# Mutating a nanobody against a bacterial nucleotidyltransferase domain-containing protein

The nanobody covers a varied surface on this bacterial nucleotidyltransferase domain-containing protein: an acidic patch, a strand with an accessible backbone, and helices bearing leucines, a tryptophan and several arginines.

Target sequence: MVDATVMSAIRAYLDQVREAGIHVSRAVLFGSHARGQGGPDSDIDLVVIAPEFDPRPDRELVRRLWRVRATSDSRIEPIAAGVRQWEREDGSALLELARREGVEVG

Starting nanobody: QVQLQESGGGLVQPGGSLRLSCAASGSIDRRTLLGWYRQAPGKQRELVAAILDPTLIAYADSVKGRFTISRDNAKNTVYLQMNSLKPEDTAVYYCTAFDLRDQETYWGQGTQVTVSS

A model of the two together, with the target as the first chain:
């Protein structure tokens, strides 16, 4: 079960990402917090899924996720993924881990 | 910048075993996803296995139960133990590192694995 304060932090972050011009369609939490094993210092590993990241996230957009994080919750470790990129069942080890282990959160 | 060097490839008979190693130089840490891809002649490159930490490991279905990925962070090294090898495992095996923060991927030069009677 994901801690309620972690969920609140994620929702606030995603709202700020949307305000920064990224049309977040889905988000997936993975890692220790998704397993209910996160502590107060644990990373919040978060896949942010948006069409602006298709076909691949460019460097400026990835940096924008990190800039928004700097004014939100510093535990958040954002990972950009395109909508079509997320829907593909091929090759990406990171996204496969997130699909298998993650919890949709937004 | 990360540089990756594979070793341990070779010729082996079906049913045999090999252990691949990949030494990384440069900045890798707990936020670096390490992995192995392979490419057989005439085929697209495919994921074999990846590891972020012992609780976050992925395997291709075709190798699950036969291959084991591990990492030794003190040595900046990722390993692939390959058991019960089949001719369809014949490929060039590439070590990869993926930096979760900047989402950059680094590749080794590859090591040939040939499984033949």
């Amino acid at each position: 079960m994901v801690d309620a304060t972690v969920m609140s932090a994620i929702r606030a972050y995603l709202d700020q990402v949307r305000e920064a011009g990224i049309h977040v369609s889905r988000a997936v939490l993975f890692g220790s917090h998704a397993r209910g094993q996160g502590g107060p210092d644990s990373d919040i590993d978060l896949v942010v899924i948006a069409p602006e990241f298709d076909p691949r996230p460019d460097r400026e957009l990835v940096r924008r996720l990190w800039r928004v994080r700097a004014t939100s919750d510093s535990r958040i470790e954002p990972i950009a993924a395109g909508v079509r990129q997320w829907e593909r069942e091929d090759g990406s080890a990171l996204l496969e881990l997130a699909r298998r282990e993650g919890v949709e959160v937004g | 910048q990360v540089q990756l060097q594979e070793s341990g490839g070779g010729l082996v008979q079906p049913g045999g075993s090999l252990r691949l190693s990949c030494a990384a130089s440069g900045s890798i840490d707990r936020r670096t996803l390490l992995g192995w891809y392979r490419q057989a002649p005439g085929k697209q490159r495919e994921l074999v296995a990846a590891i972020l930490d012992p609780t976050l490991i992925a395997y291709a279905d075709s190798v699950k139960g036969r291959f084991t990925i591990s990492r030794d962070n003190a040595k900046n090294t990722v390993y692939l133990q390959m058991n019960s090898l089949k001719p369809e495992d014949t490929a060039v095996y590439y070590c990869t590192a993926f930096d979760l923060r900047d989402q950059e991927t680094y590749w080794g030069q590859g090591t040939q694995v040939t499984v033949s009677s």

Every structure and binding outcome here is computed, and none comes from measurement. Numbering runs sequentially along each chain, without an antibody scheme. Target residues are marked as such, and all others belong to the binder.

At the start, CDR1 arginines R30 and R31 face the acidic patch. L33, L47 and F98 cover target A93 and L94, while CDR3 also reaches target W66, I79 and A80. Each mutant is built on, and compared with, the best design so far, called the incumbent.

## A50Y+Q103F

A50Y+Q103F is predicted to be very harmful. In the incumbent, A50 grazes target A93, and Q103 lies against target I79 and A80, hydrogen-bonding to the latter's backbone. Phenylalanine cannot make that side-chain bond, and tyrosine may crowd position 50. Both explanations are inferences, since the mutant cannot be placed reliably.

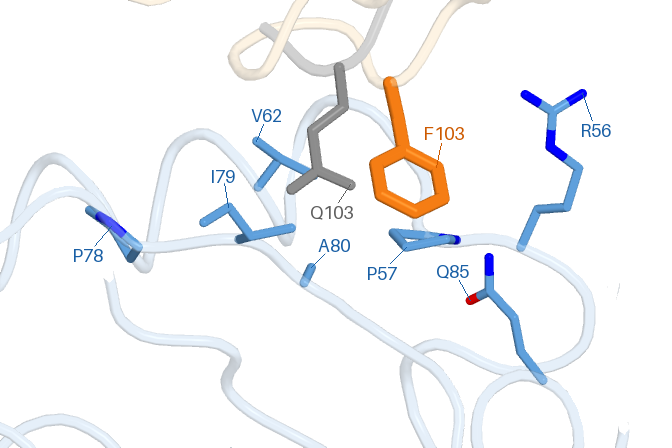
Q103F near target I79 and A80, with the old side chain gray, the new one orange and target residues blue. The close-ups each come from a single predicted structure, whose polar contacts are dashed; the text counts only contacts that most of the models share.

## L56Y+F98L+Q103D

Computed binding goes down sharply with L56Y+F98L+Q103D. The mutations alter L56 beside target G31 and E101, shrink the ring covering target L94, and replace the Q103 amide with a shorter acid. No dependable complex emerges to show which matters most.

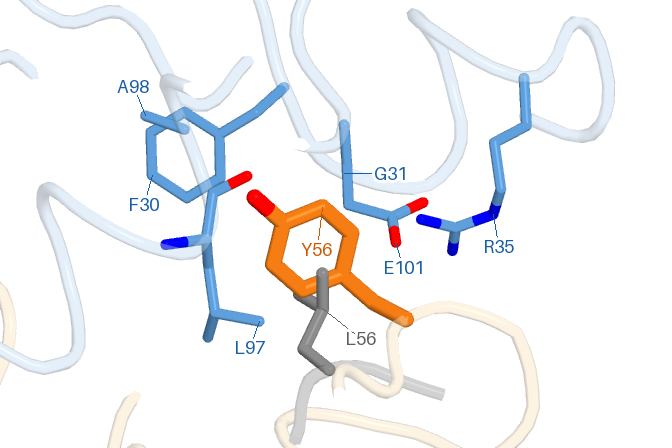
L56Y near target G31, L97 and E101.

## A50L+I57S+Q103Y

The calculation strongly disfavors A50L+I57S+Q103Y. A50 and I57 originally just brush target A93 and L97, respectively, and the mutant's placement is uncertain. Losing glutamine's bond to target A80 is again a plausible cause, though its effect is not isolated.

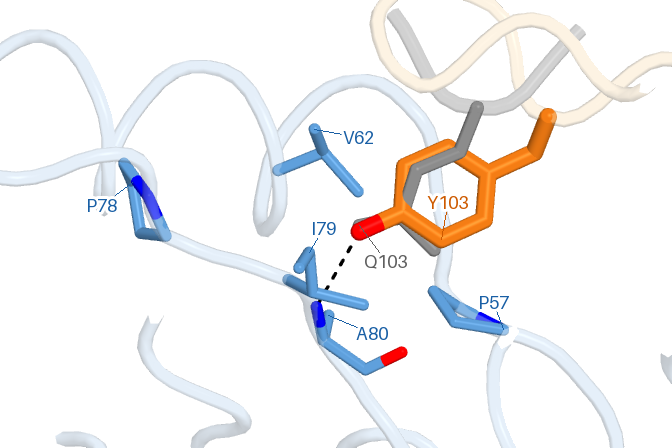
Q103Y near target P78, I79 and A80.

## L100P+Q103N

Predicted affinity decreases with L100P+Q103N. Leucine's packing against target I79 and L94 gives way to glancing proline contacts, and N103 bonds to the backbone of target P57 instead of target A80. R31 also loses its salt bridges to target D43 and D45, while R30 gains one to target E77, suggesting a shift that extends beyond CDR3.

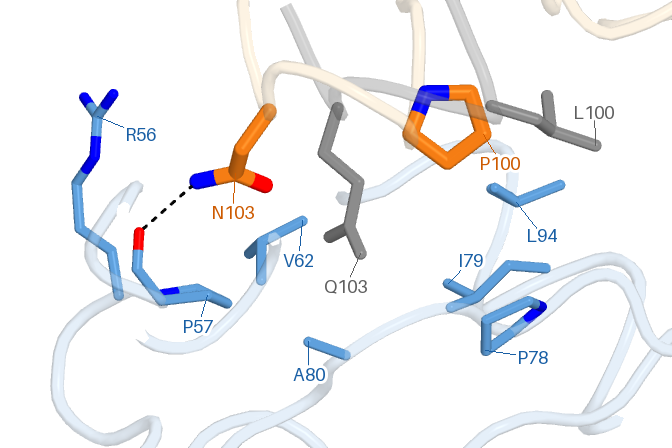
L100P+Q103N near target P57, I79, A80 and L94.

## R31K+T55W+R101M

R31K+T55W+R101M is predicted to be harmful. In the incumbent, R31 pairs with target D43 and D45, T55 hydrogen-bonds to target R35, and R101 rests against target W66. Lysine may span neighboring acids less well than arginine, but the new contacts are too uncertain to tell.

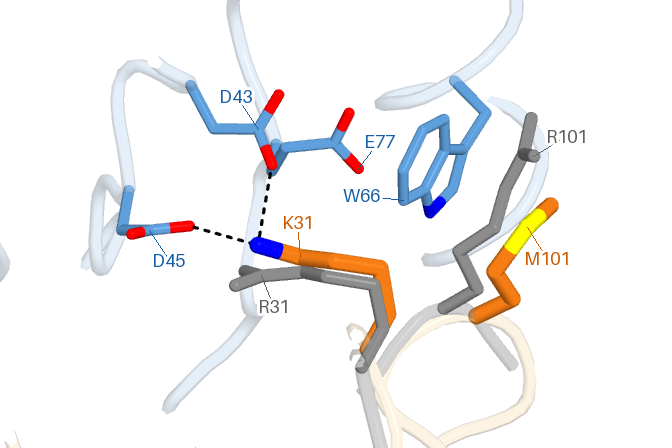
R31K and R101M near target D43, D45, W66 and E77.

## L100E

L100E is predicted to be harmless, with no gain. The side chain leaves target I79 and L94 for target W66 and E77, despite sharing the latter's charge. New contacts of R31 with target E77 and Q103 with target V62 may compensate. The starting design remains the incumbent.

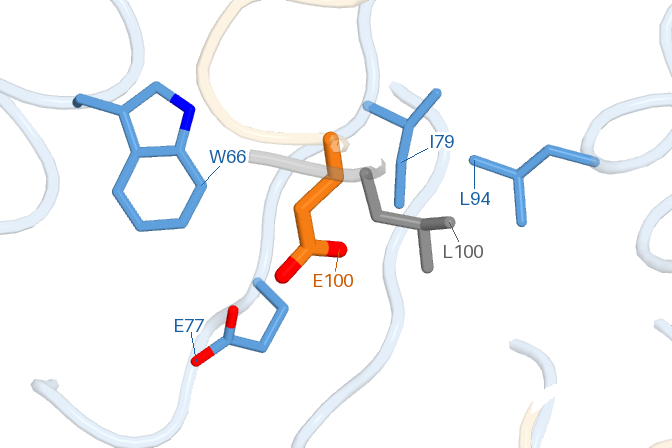
L100E near target W66, E77, I79 and L94.

## D102E+E104D

Predicted affinity increases with D102E+E104D. Neither original CDR3 acid has a stable partner on the target, whereas both replacements form salt bridges with target R59. Net charge is unchanged, so the benefit probably comes from repositioning the carboxylates, one side chain growing and the other shrinking. This mutant becomes the incumbent.

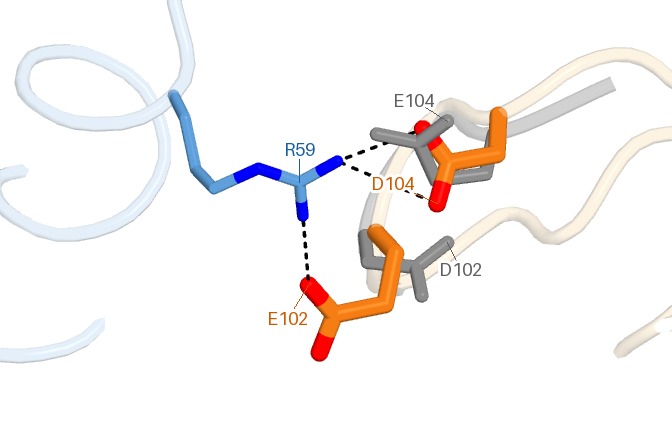
D102E+E104D near target R59.

## L56I

Computed binding is essentially unchanged by L56I. Isoleucine preserves the contact with target G31 and adds target L97, but rearranging a hydrophobic side chain of equal size apparently offers little here. The mutation is not kept.

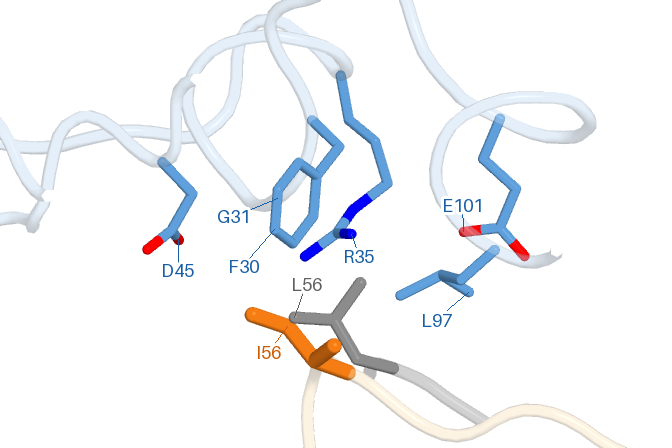
L56I near target G31 and L97.

## L33E+T55W

L33E+T55W is disfavored by the calculation. E33 stays against target A93 and L94 and adds a hydrogen bond to the latter's backbone, which may not repay burying a charge on a nonpolar patch. W55 leans on target R35 and bonds to it through the binder's backbone, but lacks threonine's hydroxyl. Either mutation could be responsible.

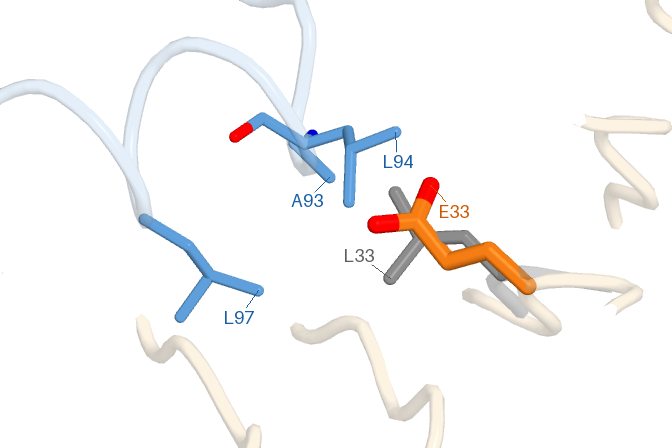
L33E near target A93, L94 and L97.

## R30K+R31G+D104M

Predicted affinity decreases steeply with R30K+R31G+D104M. All three incumbent residues form salt bridges: R30 with target D43, R31 with target D43, D45 and E77, and D104 with target R59. Glycine and methionine cannot supply such pairs, a likely explanation, although the mutant has no trustworthy bound arrangement to inspect.

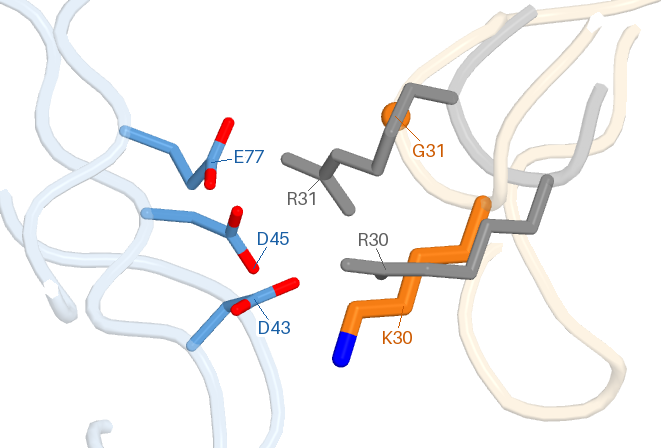
R30K and R31G near target D43, D45 and E77.

## A58V

A58V is predicted to be helpful. Valine retains alanine's contact with target L97 and extends to target R100, probably filling spare room between CDR2 and that helix. The mutation joins the incumbent.

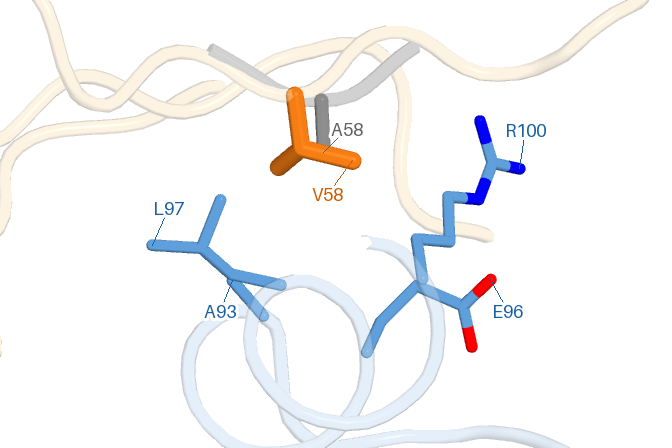
A58V near target E96, L97 and R100.

## L100M

With L100M, predicted affinity holds about level. Methionine touches target L94 as well as target I79, and E102 gains a salt bridge to target R63. R101, however, approaches the like-charged target R69, possibly offsetting these additions. The incumbent keeps leucine.

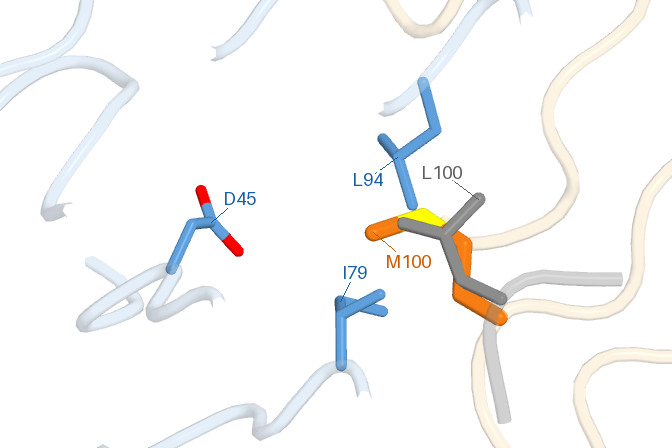
L100M near target I79 and L94.

## R30L+Y59H

Computed binding goes down with R30L+Y59H. L30 finds no lasting contact to replace the salt bridge with target D43, and R31 loses its packing against target E77. H59 preserves tyrosine's main-chain bond to target R100, so the contacts point toward R30L without isolating it.

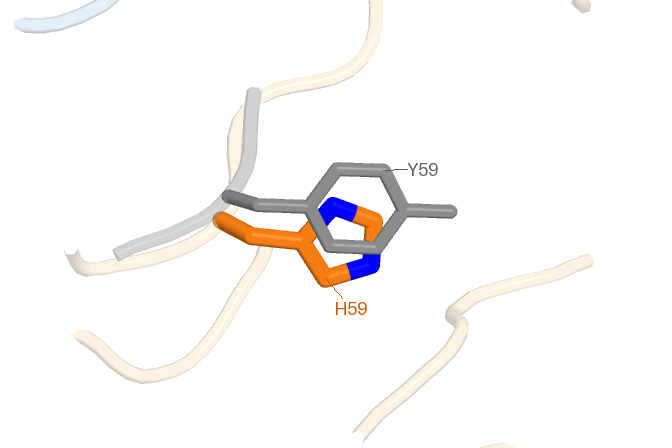
Y59H, with no target residue near enough to be drawn.

## L56S+E102T

The calculation favors L56S+E102T. Serine remains beside target L97 but gives up target G31, while threonine trades the salt bridge with target R59 for a faint contact with target V62. These contact changes do not explain the gain. Both mutations enter the incumbent.

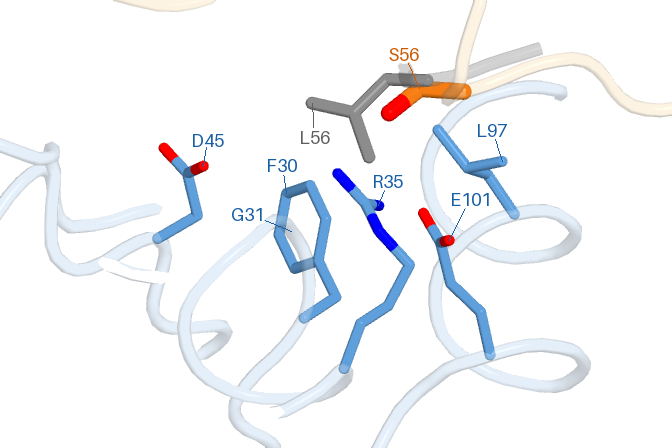
L56S near target G31, R35 and L97.

## D29T+T55R+Y59I

Computed binding goes up with D29T+T55R+Y59I. Where T55 bonds to target R35, R55 holds that residue through its backbone and adds a hydrogen bond to target Q37. Position 29 has no consistent contact before or after, I59 keeps the main-chain bond to target R100, and V58 loses target L97. Arginine's reach may help, but the credit cannot be divided. All three mutations are carried forward.

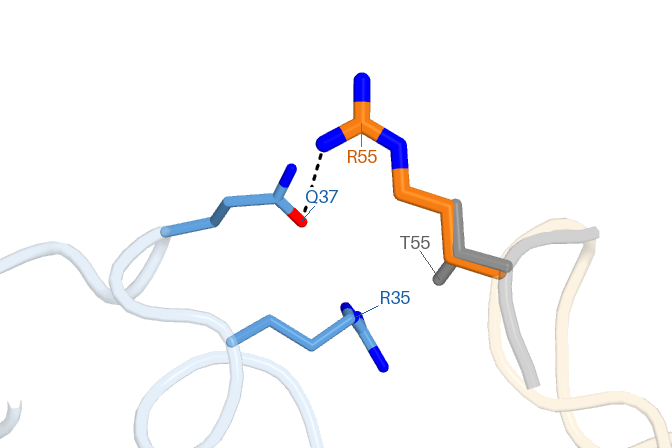
T55R near target R35 and Q37.

## A50V+V58E+R101K

A50V+V58E+R101K is strongly disfavored by the calculation. E58 gains a salt bridge to target R100 but puts an acid beside target E96, where valine makes a neutral contact. K101 holds target W66 yet loses arginine's salt bridge to target E77. V50 presses more fully against target A93, while L47 loses that contact. Repulsion, lost pairing and crowding could each contribute, and the incumbent stands.

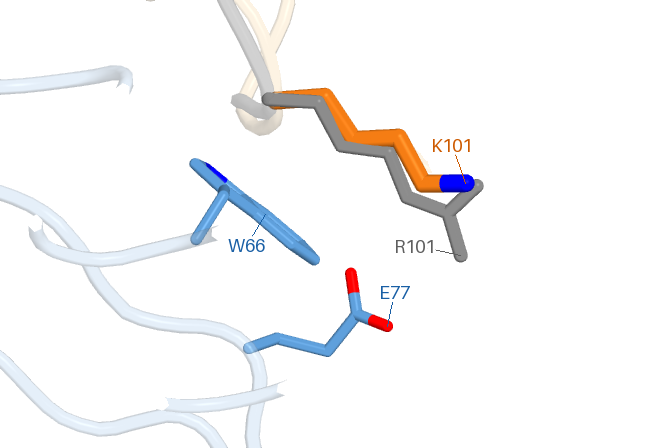
R101K near target W66 and E77.

## The resulting design

The best design carries D29T+T55R+L56S+A58V+Y59I+D102T+E104D, and the calculation strongly favors it over the start.

Final nanobody: QVQLQESGGGLVQPGGSLRLSCAASGSITRRTLLGWYRQAPGKQRELVAAILDPRSIVIADSVKGRFTISRDNAKNTVYLQMNSLKPEDTAVYYCTAFDLRTQDTYWGQGTQVTVSS

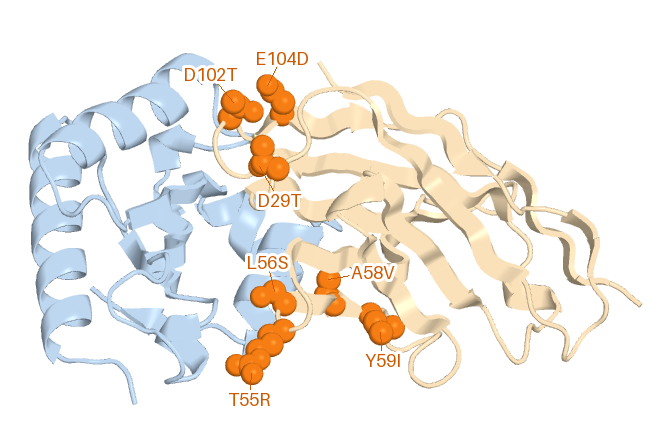
The whole final complex, with the target pale blue, the binder pale orange and side chains that differ from the start as orange spheres.

## What this target wants from a binder

The predictions favor complementary charges around a nonpolar patch. Arginines at binder positions 30, 31 and 101 serve the acidic group of target D43, D45 and E77, while D104 and D61 pair with target R59 and R100, respectively. Hydrophobic L33, L47 and F98 cover target A93 and L94, and valine at 58 is the only individually isolated predicted gain.

The favored design also keeps Q103 bonded to the backbone of target A80 and places polar R55 and S56 by target R35. Position 100 tolerates leucine, methionine or glutamate, and position 102 need not be acidic.

The calculations disfavor mutants that replace Q103 or the acid-facing arginines, enlarge A50, introduce proline at 100, or put glutamate at 33 or 58. Each of these warnings comes from combined mutations, so the individual costs remain uncertain.